# Fitting a nanobody to a MaoC family dehydratase

The surface covered by this nanobody lay across several β-strands, a stretch of helix and the neighbouring loops of a MaoC family dehydratase from Ferroplasma. It combined hydrophobic side chains with charged residues and exposed backbone. All structures and effects on binding described here were computed rather than measured.

Target sequence: MNKTIVVTGSRTITEADIIMFAGISGDTHPATTNREYAANTSINGKIIAHGLLVISVSEGLFVMTNYYDWERIPLVTLGFENVRFPNPVFQGDTIHSEISIVSTRNSRSQKDKKVIVFHVEVKNQKGDTVCEYDHPLLVEVEEK

Starting nanobody: EVQLVESGGGLVQAGGSLRLSCVASGITISDNLLAWYRQPPGNERDWVATIIFALRRYADSVKGRFTVSRDNAKNTLYLQMNSLEPEDTATYYCWDYQADIWGQGTLVTVSS

Structure prediction before any mutation:
């Protein structure tokens, strides 16, 4: 188990966020868009956030820590790996991330770059893990 | 034995500059996440700056005044501190994330 290097700020996921994401993504499954459907199928009767919305918000929270100085140093997302959603996120839940480093390695194709594999664990206001994944990023070894 | 040794602290007038060094021995730090922390007198240890490869991150209180850097050939981490303020008075520590080790600290005192 790797040590946490940063705890992000938090963000409440609202029904408005979920509706906008459904519009952008085209994923309009009624669990995310229909209050009557959610009332009859959800454990607490609330609209559920898309898993991909949770990942998207968690990426934004990571950016806000300024580990990504993307305005000055190009970063390239190489993937999202081992993605799990152990618990749902409902509208009104507040989430934050706890971030650690899994590994570093050489870039296979670019000798002046390295890959940092971050682990991101997303938690709700009750401390439950709602999403977790490994996040390999391609990064410059030195500022140019 | 694995060690981090900080140096370069001292007394400086407000507005002045200092450069701190952290020399690592027993480990190679080039691929490691390294950080500077500081502990003001009577207070808890606060994060100051972090470096891994080209990525750098700074606490809001020091952004624009402090610069973290490293010299991999010398296995050394640096903290350049400019425009020093009395509030920067603290013992400064370096930390290696992967090895989970701290240096002994170097005292910086900023007088008005």
């Amino acid at each position: 188990m790797n040590k946490t290097i940063v705890v992000t700020g938090s963000r409440t996921i609202t029904e408005a966020d979920i509706i906008m994401f459904a519009g952008i993504s085209g994923d309009t499954h009624p669990a995310t868009t229909n209050r009557e459907y959610a009332a009859n199928t959800s454990i607490n009767g609330k609209i559920i956030a898309h898993g991909l919305l949770v990942i998207s918000v968690s990426e934004g929270l990571f950016v806000m820590t300024n580990y990504y100085d993307w305005e000055r140093i190009p970063l390239v997302t190489l993937g999202f790996e081992n993605v799990r959603f152990p618990n749902p996120v409902f509208q009104g839940d507040t989430i934050h991330s706890e971030i650690s480093i899994v590994s570093t390695r050489n870039s296979r194709s670019q000798k002046d770059k390295k890959v940092i594999v971050f682990h991101v664990e997303v938690k709700n206001q009750k401390g439950d893990t709602v999403c977790e994944y490994d996040h390999p990023l391609l990064v410059e070894v030195e500022e140019k | 034995e694995v060690q981090l040794v900080e140096s370069g602290g001292g007394l400086v007038q407000a507005g002045g500059s200092l450069r701190l060094s952290c020399v690592a021995s027993g480990i190679t730090i080039s691929d490691n996440l390294l950080a500077w922390y500081r502990q003001p007198p009577g207070n808890e240890r606060d994060w100051v700056a972090t470096i891994i490869f080209a990525l750098r991150r700074y606490a809001d209180s020091v952004k624009g005044r402090f610069t973290v850097s490293r010299d991999n050939a010398k296995n050394t981490l640096y903290l350049q501190m400019n425009s020093l303020e009395p509030e920067d008075t603290a013992t400064y520590y370096c930390w290696d994330y992967q090895a989970d080790i701290w240096g002994q600290g170097t005292l910086v005192t900023v007088s008005s």

Residues are numbered sequentially along each chain, not by an antibody convention. At the start, binder CDR2 lay against target residues including Y67, I116 and V139, while CDR1 and CDR3 met target I5 and I101. Each candidate was made from the best design so far, called the parent sequence, and compared with it.

## 1. L33T and I52T

Our model estimated that L33T with I52T greatly diminished binding. Binder L33 in CDR1 had rested against target I5 and I101, and binder I52 in CDR2 against target I116. With smaller, more polar threonines, the candidate could not be placed reliably. Lost hydrophobic contact was a plausible cause, at either position or both.

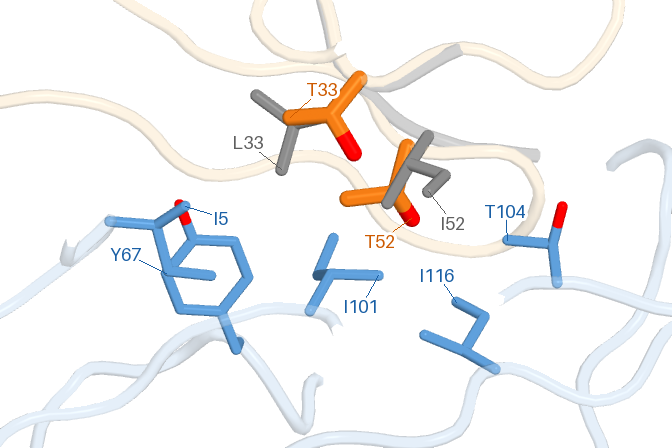
L33T and I52T laid onto the parent's pose, with old side chains gray, new ones orange, and target residues, including I5, I101 and I116, blue. Here and below, any dashes link polar atoms that lie close in one sampled model; the text counts only contacts that most of the models share.

## 2. A54V and R57H

The binder with A54V and R57H was predicted to underperform the parent sequence by far. In CDR2, A54 had formed backbone hydrogen bonds with target E140 and V141, while binder R57 had reached target Y67 and the T65 backbone. No dependable binding mode emerged. Branched valine may have crowded the backbone pairing, or histidine may have lacked reach.

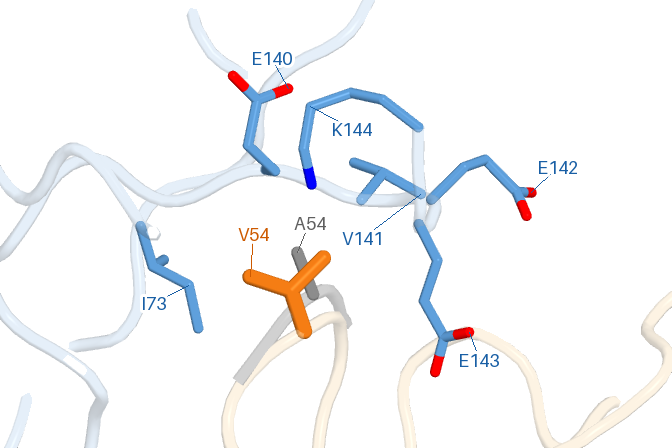
A54V beside target I73, E140, V141 and E142.

## 3. L33I and L55R

After L33I and L55R, the binder showed a loss in predicted affinity, and its position became uncertain. Binder L55 in CDR2 had nestled among target I73, L75 and V139, a hydrophobic setting that probably suited charged arginine poorly. Isoleucine at binder position 33 might also have disturbed the fit against target I5 and I101.

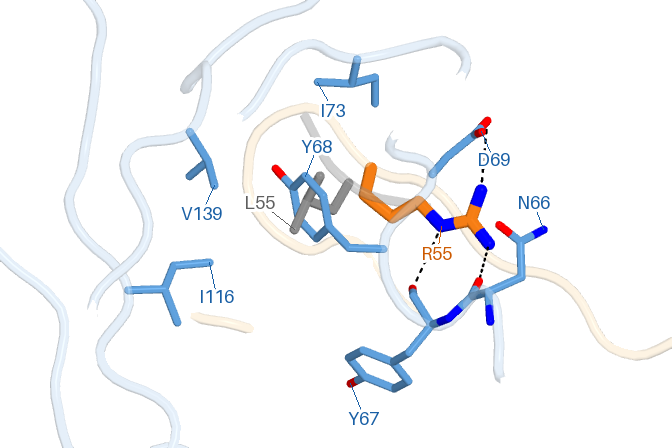
L55R near target Y67, D69, I73 and V139.

## 4. F53Y and Y97N

The F53Y and Y97N changes helped predicted binding greatly, and this candidate became the parent sequence. Binder Y53 in CDR2 retained the ring's contacts with target T104, K114, I116, V139 and V141. In CDR3, N97 only grazed target K3, I5 and I101, giving up tyrosine's packing and its hydrogen bonds to the target backbone.

Elsewhere, binder L55 gained contact with target Y67, binder R57 with target V6, and binder W95 with target K3. A smaller residue at 97 may have let the nanobody settle differently, although this candidate could not separate the two replacements.

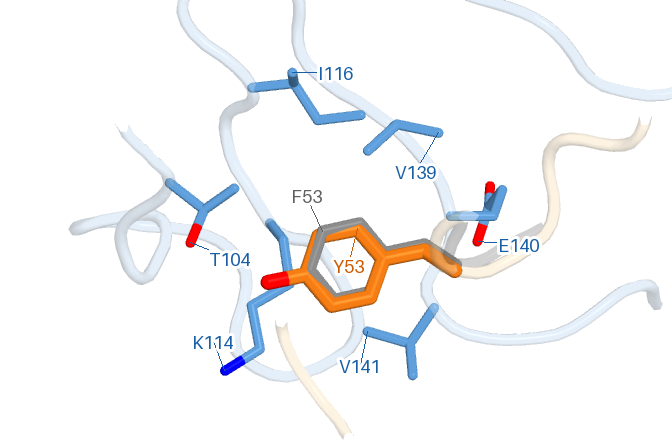
F53Y among target T104, K114, I116, V139 and V141.

## 5. I52G and R57V

Our model estimated that I52G with R57V sharply diminished binding, and it found no convincing placement. Glycine removed the binder side chain that had covered target I116. Valine was probably too short to replace binder R57 against target V6, Y67 and the T65 backbone. Either loss could have been responsible.

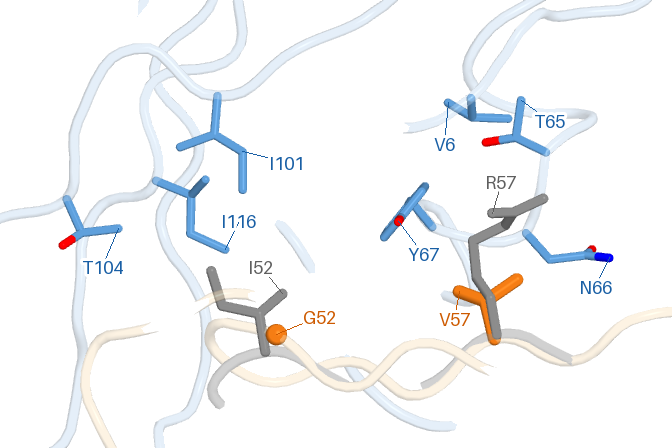
I52G and R57V laid onto the parent's pose, near target V6, T65, Y67 and I116.

## 6. N97Y

The binder with N97Y was predicted to underperform the parent sequence. Restoring tyrosine recovered its packing against target K3, I5 and I101 and its hydrogen bonds to the K3 and I101 backbones, so these contacts did not explain the decline. The reversal did isolate position 97: with binder Y53 present, asparagine was favored despite touching the target less.

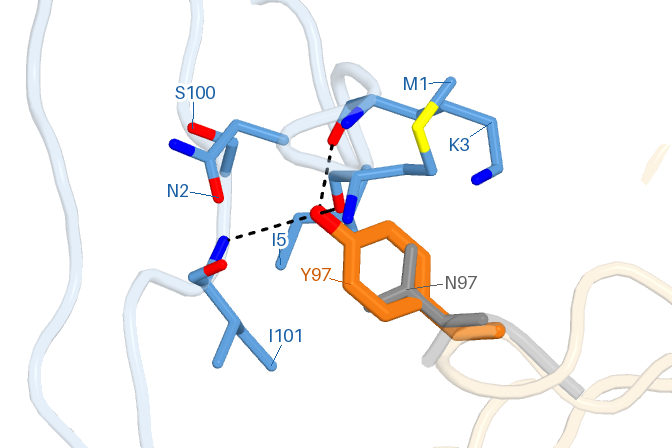
N97Y beside target K3, I5 and I101.

## 7. Y53V and W95T

After Y53V and W95T, the binder showed a large loss in computed affinity and had no well-defined pose. Binder Y53 had spread across the patch around target I116 and V141, and W95 in CDR3 had leaned on target K3. Small branched side chains probably could not cover the same area as these aromatic rings.

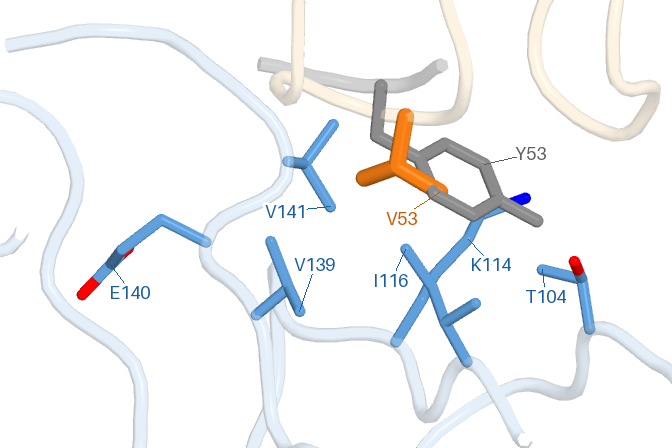
Y53V facing target K114, I116, V139 and V141.

## 8. Y53L and R56K

The Y53L and R56K changes hurt predicted binding. Binder L53 kept most of tyrosine's partners but lost target T104, while K56 in CDR2 preserved the salt bridge to target E143. New packing of binder D31 against target K114 and binder R57 against target N66 evidently did not compensate. Leucine may have fitted less well than a flat ring, but its effect was not isolated.

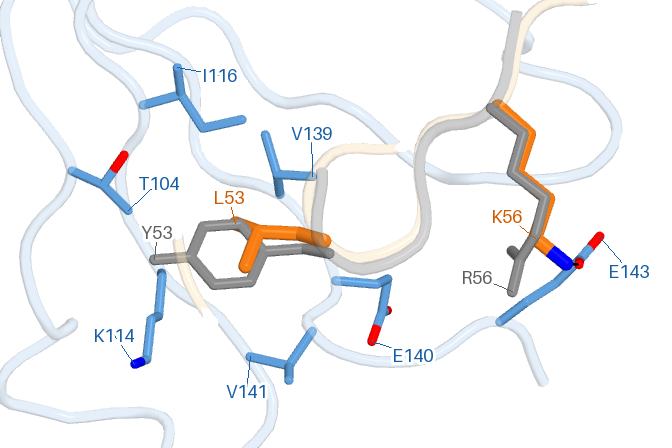
Y53L and R56K with target T104, K114, I116 and E143.

## 9. R57M

Our model estimated that R57M boosted binding, and the replacement was carried forward. Arginine had touched target V6 and Y67 and hydrogen-bonded to the T65 backbone. Methionine instead lay against target V6, F62 and T65, a largely nonpolar site that plausibly suited its flexible, uncharged chain.

The whole pose shifted as well. Binder framework residues Y37 and W47 gained hydrogen bonds to the backbones of target T4 and I5, respectively. Binder D31 lost its salt bridge to target K114, and binder Y53 drew away from target T104 and V139.

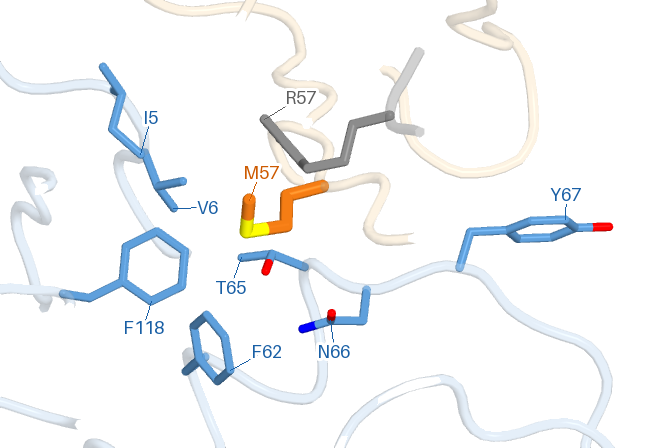
R57M among target V6, F62, T65 and Y67.

## 10. R56K and M57I

The binder with R56K and M57I fell far below the parent sequence in predicted binding. Binder K56 kept the salt bridge to target E143 but lost arginine's packing there and the backbone hydrogen bond with target Y67. Binder I57 no longer reached target F62, and framework K63 lost its bond to the target N66 backbone. Conserving charge and hydrophobicity was apparently insufficient when side-chain shape changed.

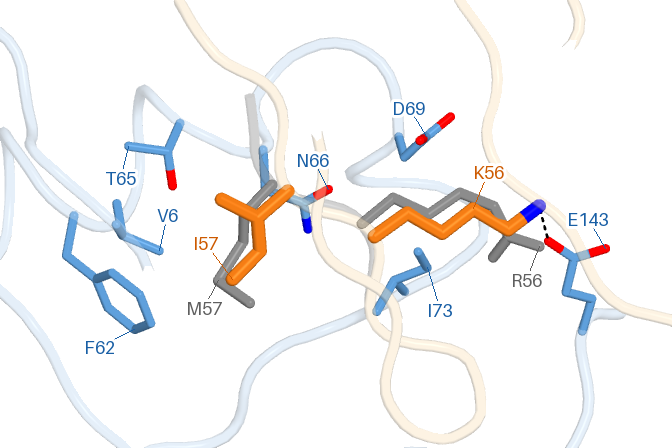
R56K and M57I near target V6, F62, T65 and E143.

## 11. R56L

After R56L, the binder showed a loss in modelled affinity. Leucine maintained the backbone hydrogen bond with target Y67, which requires no particular side-chain group, but gave up both packing and the salt bridge with target E143. Losing that interaction with nothing in return probably explained the decline.

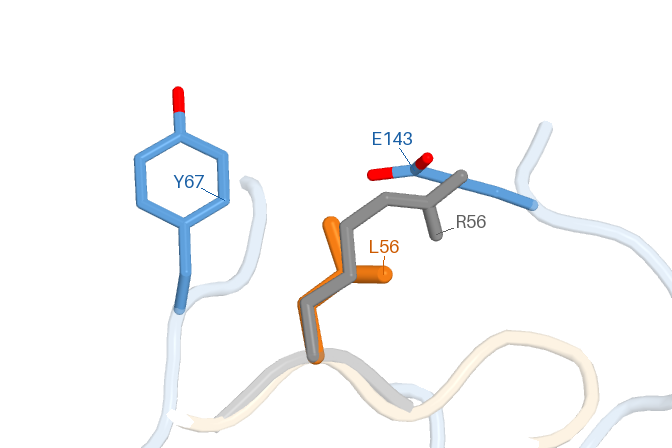
R56L with target Y67 and E143.

## 12. I52S

The I52S change hurt predicted binding severely, leaving no trustworthy pose. Small, polar serine could offer little of the hydrophobic surface that isoleucine had presented to target I116. Because this replacement came alone, it suggested that changing binder I52 could also have accounted for much of the loss in candidates 1 and 5.

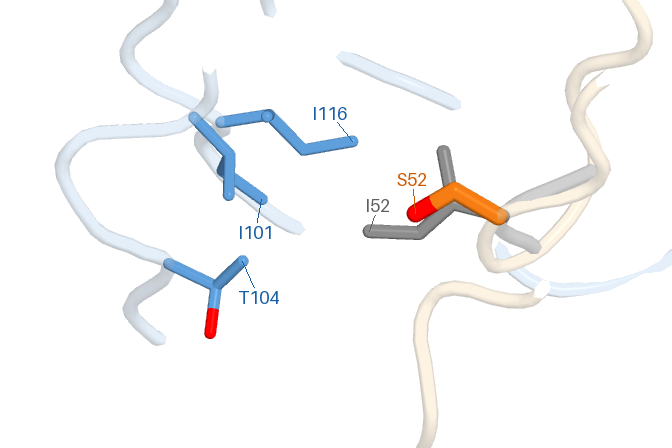
I52S laid onto the parent's pose, beside target I101, T104 and I116.

## 13. Y58S

Our model estimated that Y58S left binding about unchanged, and the parent sequence was kept. Serine in CDR2 preserved the backbone hydrogen bond with target T65 but lost the ring's contact with target Y67. Binder L55 also parted from target V139, and binder K63 from target N66. At position 58, the backbone seemed to matter more than the side chain.

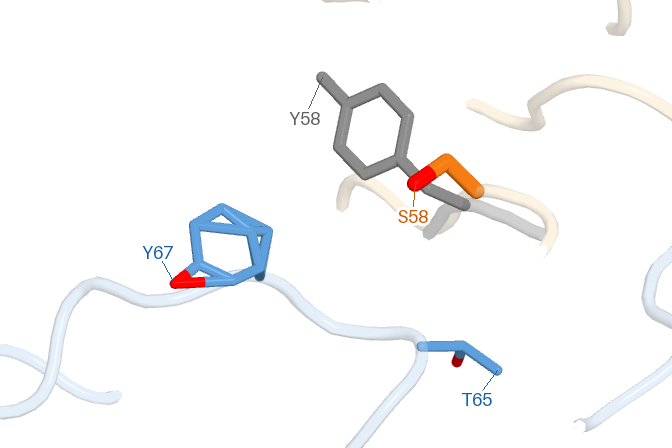
Y58S beside target T65 and Y67.

## 14. A54Y and W95Q

The binder with A54Y and W95Q was predicted to trail the parent sequence by a wide margin. Binder Y54 touched target R72, I73, E140 and E142 but lacked alanine's backbone hydrogen bond with E140. Binder Q95 merely brushed target K3, whereas tryptophan had covered K3 and I5. Hydrogen bonds from binder R56 and K63 to the target backbone also disappeared. Extra bulk at 54 may have displaced CDR2, though losing tryptophan could have mattered as much.

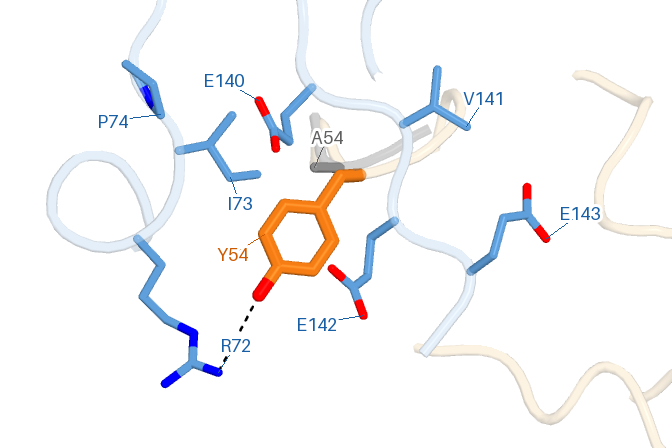
A54Y among target R72, I73, E140 and E142.

## 15. T50V and R56L

After T50V and R56L, the binder showed a gain in predicted affinity and became the parent sequence. In CDR2, V50 gave up threonine's hydrogen bond to the target I5 backbone and only skimmed I5 and V6. Binder L56 again lost target E143 while keeping its backbone bond with target Y67.

Since R56L alone had been unfavorable in the same parent, the gain pointed to T50V, at least alongside leucine. Its effect may have been indirect, because the framework hydrogen bonds moved along the target backbone. Binder Y37 switched from target T4 to I5, and binder W47 switched from target I5 to V7 while gaining contact with T65.

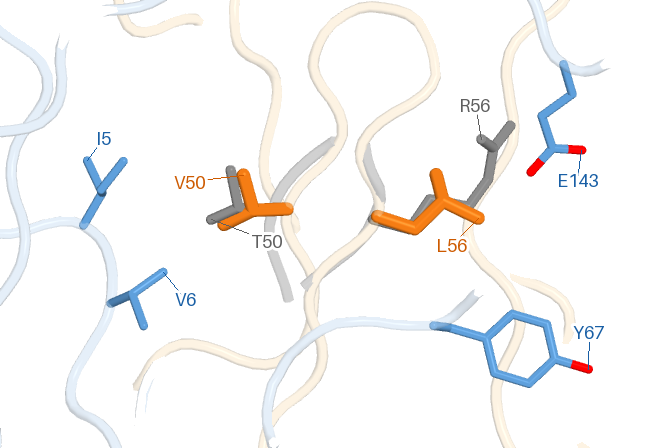
T50V and R56L with target I5, V6, Y67 and E143.

## 16. L33F and I52V

The L33F and I52V changes hurt modelled binding. Binder F33 kept target I101 but exchanged I5 for T104, while binder V52 touched target I101 and I116. Binder M57 picked up target F62, but binder Y58 and K63 lost contacts with target Y67 and N66, respectively. Hydrophobic valine seemed compatible with a defined pose, although either it or the bulkier phenylalanine could have worsened the fit.

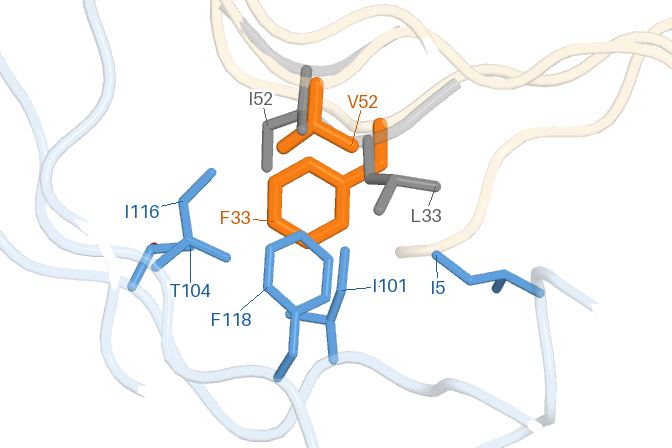
L33F and I52V near target I5, I101, T104 and I116.

## 17. L33I and N97S

Our model estimated that L33I with N97S greatly diminished binding. Binder I33 held target I101 but lost I5, and binder S97 made no lasting contact. Target F118 met binder I52 instead of M57, which now touched target F62. As with phenylalanine, losing target I5 suggested that leucine's shape mattered at position 33, but serine's share of the loss remained unknown.

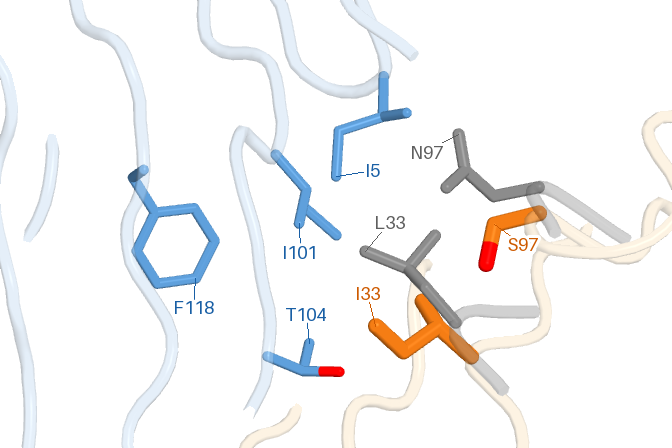
L33I and N97S near target I5, I101 and F118.

## The resulting design

Candidate 15 was the best overall. It carried T50V, F53Y, R56L, R57M and Y97N, had a confidently modelled interface, and was predicted to bind far better than the starting nanobody.

Final sequence: EVQLVESGGGLVQAGGSLRLSCVASGITISDNLLAWYRQPPGNERDWVAVIIYALLMYADSVKGRFTVSRDNAKNTLYLQMNSLEPEDTATYYCWDNQADIWGQGTLVTVSS

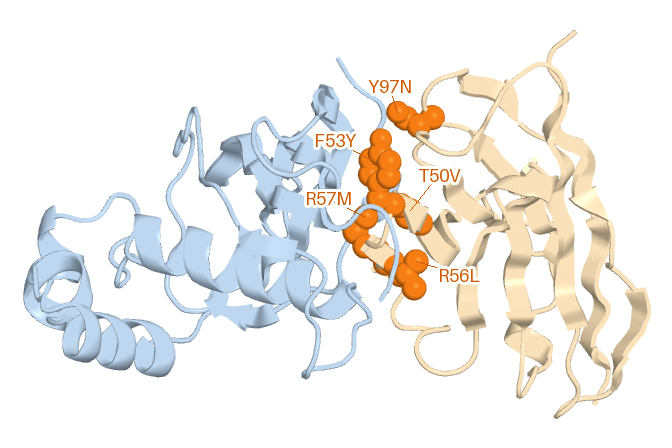
The whole final complex, with the target pale blue, the binder pale orange, and side chains that differ from the start as orange spheres.

## What this target wants from a binder

The predictions favored a hydrophobic interface centred on CDR2. The clearest side-chain preferences were isoleucine at binder 52, against target I116, and flexible methionine at 57, against target V6, T65 and F118. Paired replacements more tentatively supported leucine at binder 33, spanning target I5 and I101, an aromatic ring at 53, a small residue at 54 and tryptophan at 95.

Hydrogen bonds to the target backbone surrounded this packing, coming from binder positions 54, 56 and 58 and framework Y37, W47 and K63. At binder 50 and 97, the predictions preferred lightly touching valine and asparagine to the original hydrogen-bonding residues. Position 58 tolerated serine, whereas giving up arginine at 56 came out ahead only together with V50.

The predictions argued against small or polar residues at binder 52 and tyrosine at 97. Less certainly, they also disfavored bulk at 54, charge at 55, β-branched residues at 57, and removing the rings at 53 and 95.